Side-chain replacements in a nanobody against SecB

The target is the preprotein translocase subunit SecB from Chrysiogenaceae: MSVAGGVNLLGTMLEGVHYRTRPRYALKDVKGQQDMQMNVNTKHVRLDDEKYKVSLVTGLVFSDEKTAPFVMEVVLSGVFALKGDYDDEDREIILSVNCPSILFPYAREIVANLSMRSEYGAITLPSVNFMEIYQRKKSQGDTPAPESPAEGASQ

The starting design is this nanobody: QVQLVESGGGLVQAGGSLRLSCAASGRTEDLFAMGWFRQAQGKEREFVATILLLTGDTYYTNSVKGRFTISRDDATNTVYLQMNSLKPEDTAIYYCAAASQPNYNKIRSPSGYAYWGQGTQVTVSS

Structure prediction before any mutation:
């Protein structure tokens, strides 16, 4: 979904990075093939009438956690201004799909930059379908929000 | 690679409180999450609470919200579970668990955690 002139990224914030490698020689006795997959999580919180903070957490997951060659987790947030008269459903899609899609190229570059000097070489994150992630989270449900205002208690 | 040691379990009257501790040692710098699961007699291991170590985000199963609080001492790689207003149905073996990979889809599942403690018994009498 594209909302022309209605969704503006005002700035990004790198809020956290967890990156630690194991030397290749420590893994020489590991048998089997290590598959790596990207895992993402998103959340958002309203800052004022127009502005929202959207957070994109990107992590790398290996098929055998105990023999993983490295750990990688990047927490990247953006402040977005949503101008326009959106109903709640459309706003939720914008915040859960469009905004993370705008942030993701920044996360891809951060991961590539961090990894390019490692023993394991540069990592370019694959494409992500944030609509599919949104729909999966929606079908799985989540803990009900508290009665008092909660800071974007979606999962 | 990571060892987890629980302490603080015991026998307590309904309405009472206990504080569980879980100390992590070994390759703790790689940890993504630490949390608690419990297993009552004859039941499957169920999720209780988890804290994500980079973000500080916490997750709880519905039956413990408002009664249990998970927290972390950054300096010692120790995670605590403060259990208040205990009920007989909270009786179980409580296991500390840790994960070193950011598998967000499995935060509430035992399969998301590669490291486990030996467990500590919590018994709540009526």
């Amino acid at each position: 979904m594209s909302v022309a002139g209605g969704v503006n990224l005002l700035g990004t914030m790198l809020e956290g990075v967890h990156y630690r490698t194991r030397p290749r020689y420590a893994l020489k006795d590991v048998k089997g093939q290590q598959d790596m997959q990207m895992n993402v999580n998103t959340k958002h919180v309203r800052l004022d009438d127009e502005k929202y903070k959207v957070s994109l957490v990107t992590g790398l997951v290996f098929s055998d956690e105990k023999t993983a060659p490295f750990v990688m987790e990047v927490v990247l947030s953006g402040v977005f201004a949503l101008k326009g008269d959106y109903d709640d459903e459309d706003r939720e899609i914008i915040l859960s799909v469009n905004c993370p899609s705008i942030l993701f190229p920044y996360a891809r570059e951060i991961v590539a930059n961090l990894s390019m000097r490692s023993e394991y070489g540069a990592i370019t994150l694959p494409s992500v379908n944030f609509m599919e992630i949104y729909q999966r989270k929606k079908s799985q449900g989540d803990t009900p929000a508290p009665e008092s205002p909660a800071e974007g208690a979606s999962q | 690679q990571v060892q987890l040691v629980e302490s603080g379990g015991g026998l307590v009257q309904a309405g009472g409180s206990l504080r569980l501790s879980c100390a992590a040692s070994g390759r703790t710098e790689d940890l993504f999450a630490m949390g608690w699961f419990r297993q009552a007699q004859g039941k499957e291991r169920e999720f209780v609470a988890t804290i994500l170590l980079l973000t500080g985000d916490t997750y709880y199963t519905n039956s413990v919200k408002g009664r249990f609080t998970i927290s972390r001492d950054d300096a010692t790689n120790t995670v605590y579970l403060q259990m208040n207003s205990l009920k007989p149905e909270d009786t179980a073996i409580y296991y500390c668990a840790a994960a070193s990979q950011p598998n967000y889809n499995k935060i509430r599942s035992p399969s998301g955690y590669a490291y486990w403690g030996q467990g500590t018994q919590v018994t709540v009498s009526s």

Every structure and outcome here is computed, and none comes from a binding experiment. Residues are numbered sequentially along each chain, not by an antibody scheme.

The nanobody lays its three binding loops across SecB's strands. In CDR1, Asp30 forms a salt bridge with target Arg20, and Phe32 rests against target Glu73. In CDR2, Leu54 covers target Gly16, Val17, Glu73 and Val75, while Asp57 pairs with target Lys43. CDR3 residues Ser100 to Tyr104 stretch from target Glu65, in a loop, across Val61 to Asn39. Each variant is made from the best design so far and compared with it.

1. N103V+R108V, both in CDR3, is strongly disfavored by the calculation. Asn103 hydrogen-bonds to target Asn39, which a valine side chain cannot do, while Arg108 has no steady partner. The variant cannot be placed reliably on SecB, so the lost bond is only a possible cause.

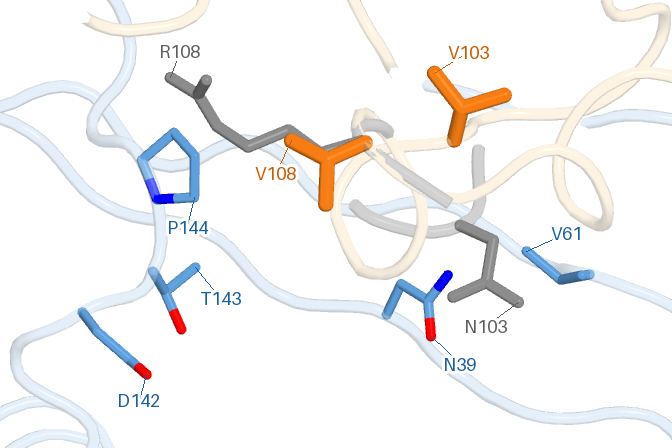
N103V+R108V near target Asn39, Val61 and Pro144, with old side chains in gray, new ones in orange and target residues in blue. Throughout, dashed lines are the polar contacts of just the one model drawn; the text goes by what most predictions agree on, which may be fewer bonds.

2. S100G+P102V, also in CDR3, is predicted to weaken binding. Gly100 keeps the backbone hydrogen bond to target Glu65 but loses serine's side-chain bond and packing. Val102 trades proline's seat on target Gly59, Leu60, Val61 and Glu73 for a backbone bond to target Asn39, and the nanobody shifts. Either loss could contribute.

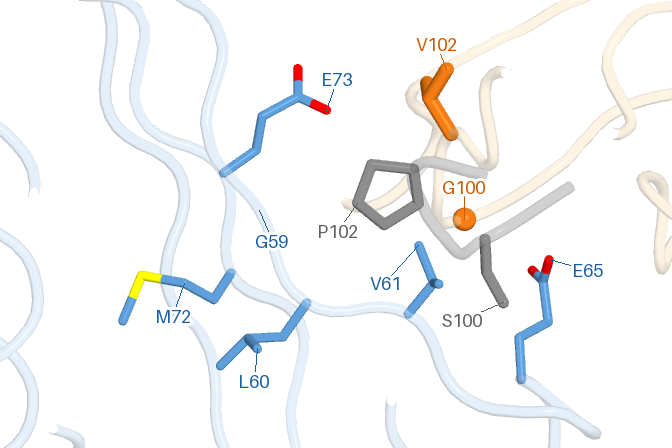
S100G+P102V with target Gly59, Val61, Glu65 and Glu73.

3. P102V+P110A in CDR3 leaves predicted affinity about the same, and is not kept. Val102 only grazes SecB, and position 110 has no steady contact before or after. As the pose adjusts, Phe32 gains target His18 and Val71, perhaps compensating. Since valine is tolerated here, losing Ser100 becomes the likelier problem in variant 2.

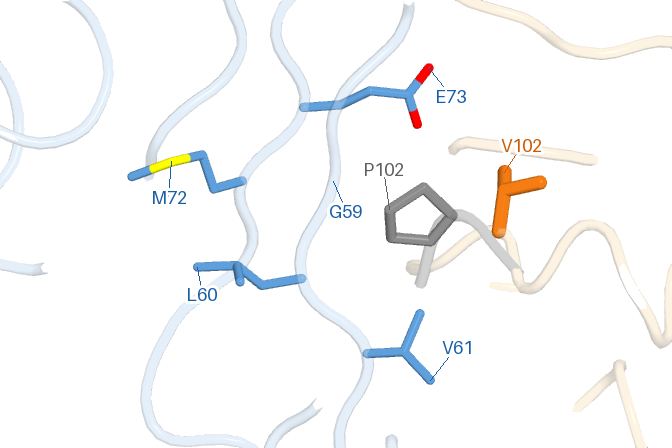
P102V beside target Gly59, Leu60, Val61 and Glu73.

4. With A99V+S109R in CDR3, the calculation shows no clear preference, so the starting design stays. Valine, like alanine, merely brushes target Glu65. Arg109 reaches target Ala145 and Pro146 only lightly, and neither offers a negative charge to pair with.

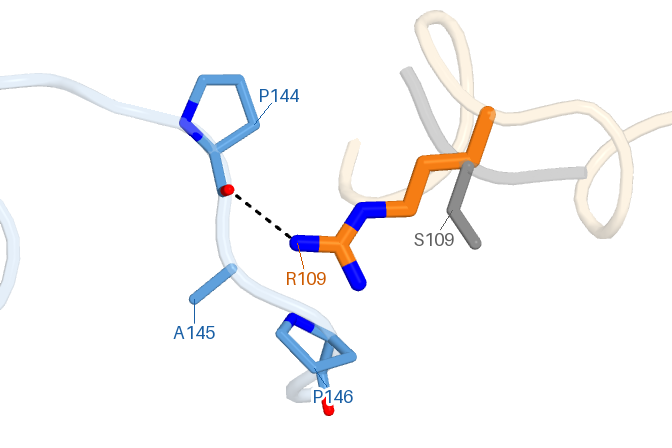
S109R near target Pro144, Ala145 and Pro146.

5. A99V+P102G in CDR3 is expected to reduce affinity sharply. No dependable bound arrangement emerges. Val99 is tolerated in variant 4, so suspicion falls on Gly102. Proline and valine both restrict the backbone and offer nonpolar surface, whereas glycine does neither and may leave the loop too loose over the target's strands.

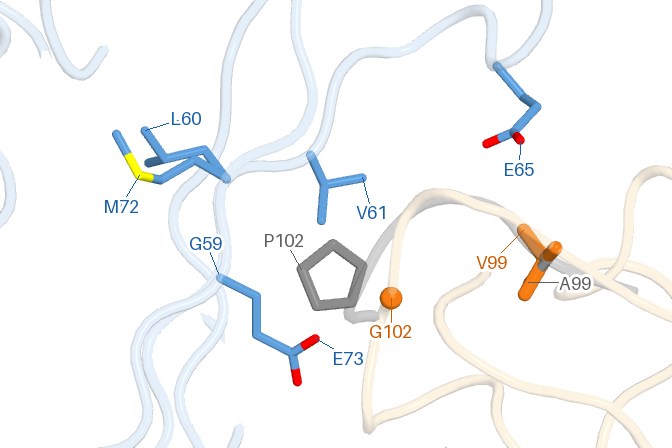
A99V+P102G with target Gly59, Val61, Glu65 and Glu73.

6. L54V+Y59L, in CDR2, is predicted to weaken binding greatly. Valine is shorter than leucine and may fail to span the target patch from Gly16 to Val75. Tyr59 makes only glancing contact with target Asn41, though it could support its own loop. The modelled pose is too uncertain to separate these explanations.

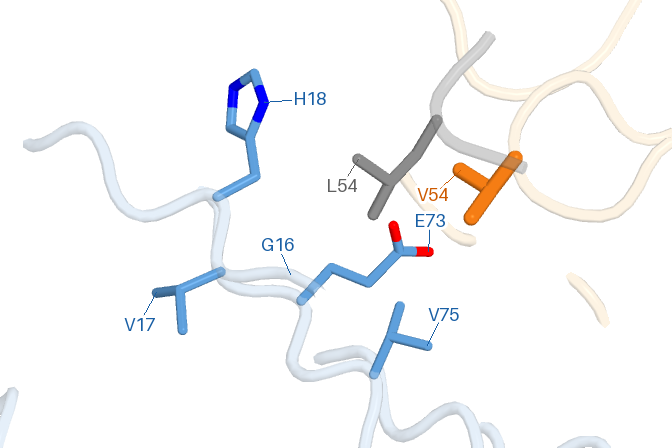
L54V against target Gly16, Val17, Glu73 and Val75.

7. F32L+T58I, in CDR1 and CDR2, is favored by the calculation and becomes the best design so far. Leu32 retains contact with target Glu73 and adds target His18, to which nearby Asp30 gains a hydrogen bond. Position 58 has no steady contact in either form. A smaller, more flexible side chain at 32 may fit this surface better, although the two replacements are not tested separately.

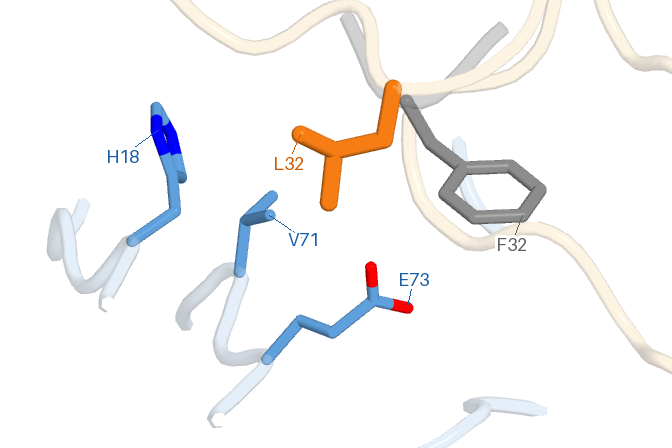
F32L among target His18, Val71 and Glu73.

8. The CDR3 pair A99P+N103Y is expected to reduce affinity substantially. Asn103 now only skims target Asn39 and Val61, whereas tyrosine lies against Val61 and hydrogen-bonds to target Glu65. That looks useful locally, but Asp30 loses target His18 and Val71, and Leu32 loses target Glu73. The bulky ring, or the backbone constraint of Pro99, may disturb how the loops sit together.

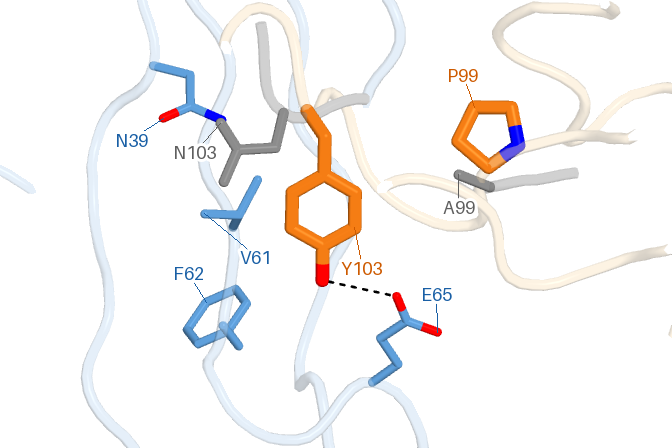
A99P+N103Y near target Asn39, Val61 and Glu65.

9. D30L+Y59M, in CDR1 and CDR2, is heavily disfavored by the calculation. Leu30 still touches target Arg20 and Val71, but cannot reproduce aspartate's salt bridge to Arg20 or its hydrogen bond to target His18. Met59 loses tyrosine's light contacts, and the pose moves. Removing a negative charge from this basic patch is a plausible cause, though Tyr59 is also replaced in the poorly performing variant 6.

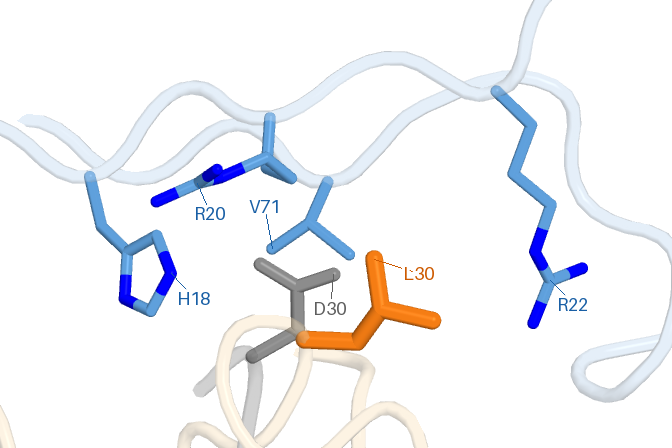
D30L with target His18, Arg20, Arg22 and Val71.

10. I58N+N105D, in CDR2 and CDR3, is predicted to weaken binding. Asn105 hydrogen-bonds to target Arg136. Aspartate might seem a natural partner for that arginine, but it bonds to target Asn39 instead, and the shifted pose costs Asp30 its bond to target His18. Asn58 makes no steady contact, so any effect there is probably indirect.

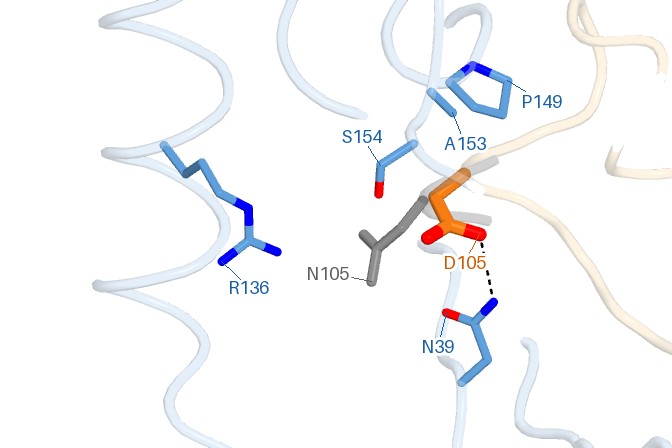
N105D with target Asn39, Arg136 and Pro149.

11. For Y104Q+A114Q in CDR3, the expected loss of affinity is large. Gln104 still meets target Asn41 and Val57, but lacks tyrosine's side-chain hydrogen bond to target Glu73 and its backbone bond to target Asn39. Gln114 keeps target Glu65 and loses Lys66. The tyrosine ring probably supplies a reach and rigidity that glutamine cannot, although both replacements may hurt.

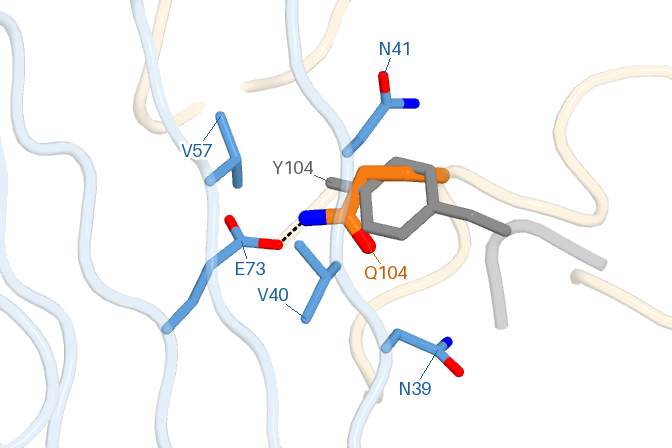
Y104Q among target Asn39, Asn41, Val57 and Glu73.

12. N105E+Y115Q, again in CDR3, is strongly disfavored by the calculation. Glu105 forms a salt bridge with target Arg136, while Gln115 exchanges tyrosine's packing against target Lys66 for a hydrogen bond to target Glu65. Meanwhile, Tyr104 loses its backbone bond to target Asn39. New polar contacts must repay the cost of shedding water, and these may not offset what is lost.

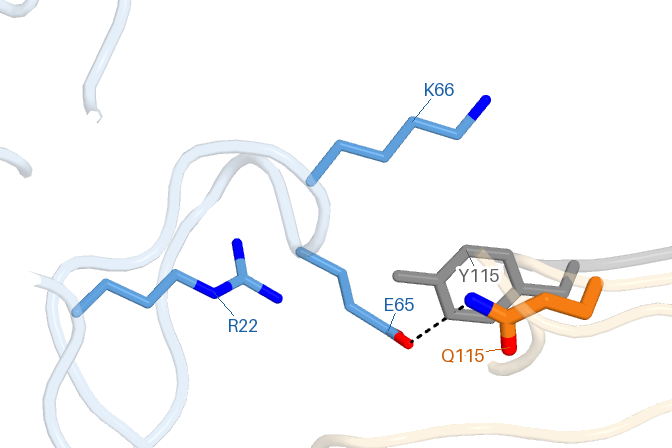
Y115Q near target Arg22, Glu65 and Lys66.

13. L52R+L53F, in CDR2, is predicted to strengthen binding, and both replacements join the best design so far. Neither leucine has a steady target contact, but the long, positive Arg52 reaches target Glu73 and forms a salt bridge. Phe53 remains without a partner. The nanobody resettles, with Asp30 gaining a bridge to target Arg22 and Leu32 meeting target Val71. Arg52 offers the more direct explanation, though Phe53 could help shape the loop.

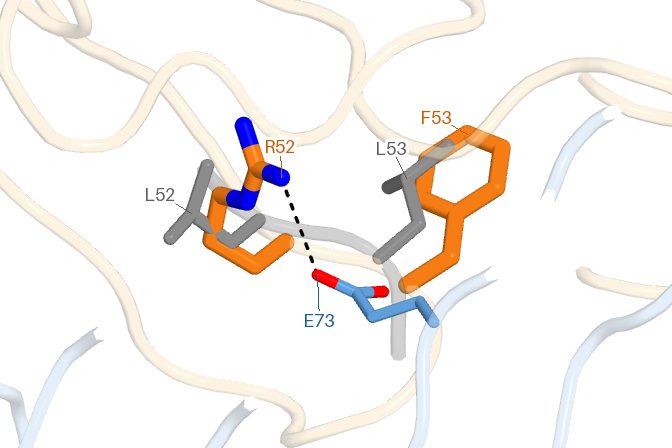
L52R+L53F with target Glu73.

14. L54Q+S109R, in CDR2 and CDR3, makes essentially no difference to predicted binding and is not carried forward. Gln54 stays against target Gly16 and Val75 and adds hydrogen bonds to target Val17 and Glu73, while Arg109 finds no steady partner. Tyr104 loses its bonds to target Asn39 and Glu73, so gains and losses may cancel. Together with variant 6, this suggests that reach matters more than strict hydrophobicity at 54.

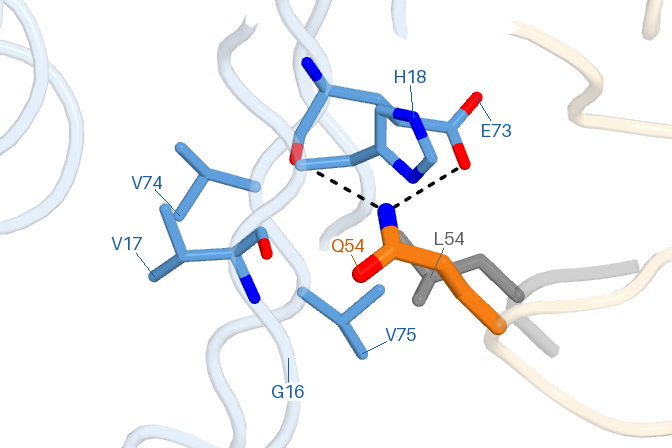
L54Q against target Gly16, Val17, Glu73 and Val75.

15. R52L+I58T, which restores two starting CDR2 residues, is expected to reduce affinity. The salt bridge to target Glu73 disappears, as does the faint contact Ile58 now makes with target Glu147 and Pro149. Phe53 is still present and does not preserve the gain, which supports a role for Arg52 without isolating it from position 58.

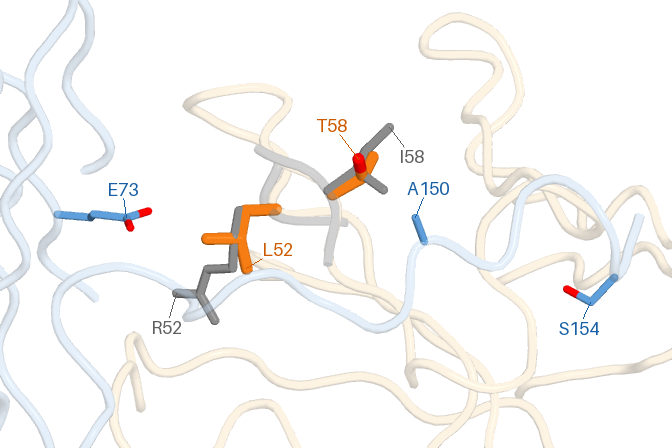
R52L+I58T with target Glu73, Ala150 and Ser154.

16. E29Y+L32F, in CDR1, is disfavored by the calculation. Both positions keep their target partners, so their own contacts do not explain the result. The pose shifts, however, and Asp30 loses target Arg22 and Val71. Extra aromatic bulk, or less negative charge near the target's arginines, could be responsible.

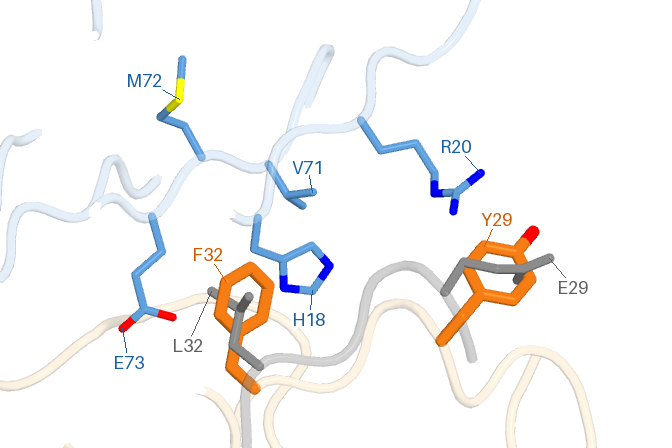
E29Y+L32F near target His18, Arg20, Val71 and Glu73.

The best design overall is variant 13, which carries F32L+L52R+L53F+T58I. The calculation favors it strongly over the start, although confidence in its modelled interface is only moderate.

Its sequence is: QVQLVESGGGLVQAGGSLRLSCAASGRTEDLLAMGWFRQAQGKEREFVATIRFLTGDIYYTNSVKGRFTISRDDATNTVYLQMNSLKPEDTAIYYCAAASQPNYNKIRSPSGYAYWGQGTQVTVSS

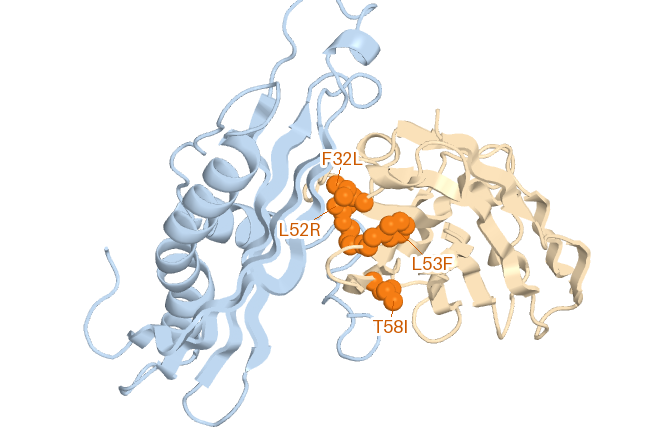
The final complex, with SecB in pale blue, the nanobody in pale orange and the side chains that differ from the start as orange spheres.

Against SecB, the predictions favor a binder that matches the charges on the strands while covering the nonpolar surface between them. Because the replacements come in pairs, each position's preference is an inference. In CDR1, acidic Asp30 suits target Arg20 and Arg22, and a medium-sized leucine at 32 fits among target His18, Val71 and Glu73. In CDR2, the predictions favor a long, positive side chain at 52 for target Glu73, and the reach of leucine or glutamine at 54.

In CDR3, they favor keeping Ser100's hydroxyl for target Glu65, proline or valine at 102 near target Val61, Tyr104 across target Asn41, Val57 and Glu73, and Tyr115 against target Lys66. The changes to avoid are glycine at 100 or 102, valine or tyrosine at 103, an acid at 105, a shorter side chain at 54, and loss of the charge at 30 or the tyrosines at 59, 104 and 115. A new hydrogen bond or salt bridge is no guarantee of better predicted affinity, so weigh it against what the other loops give up.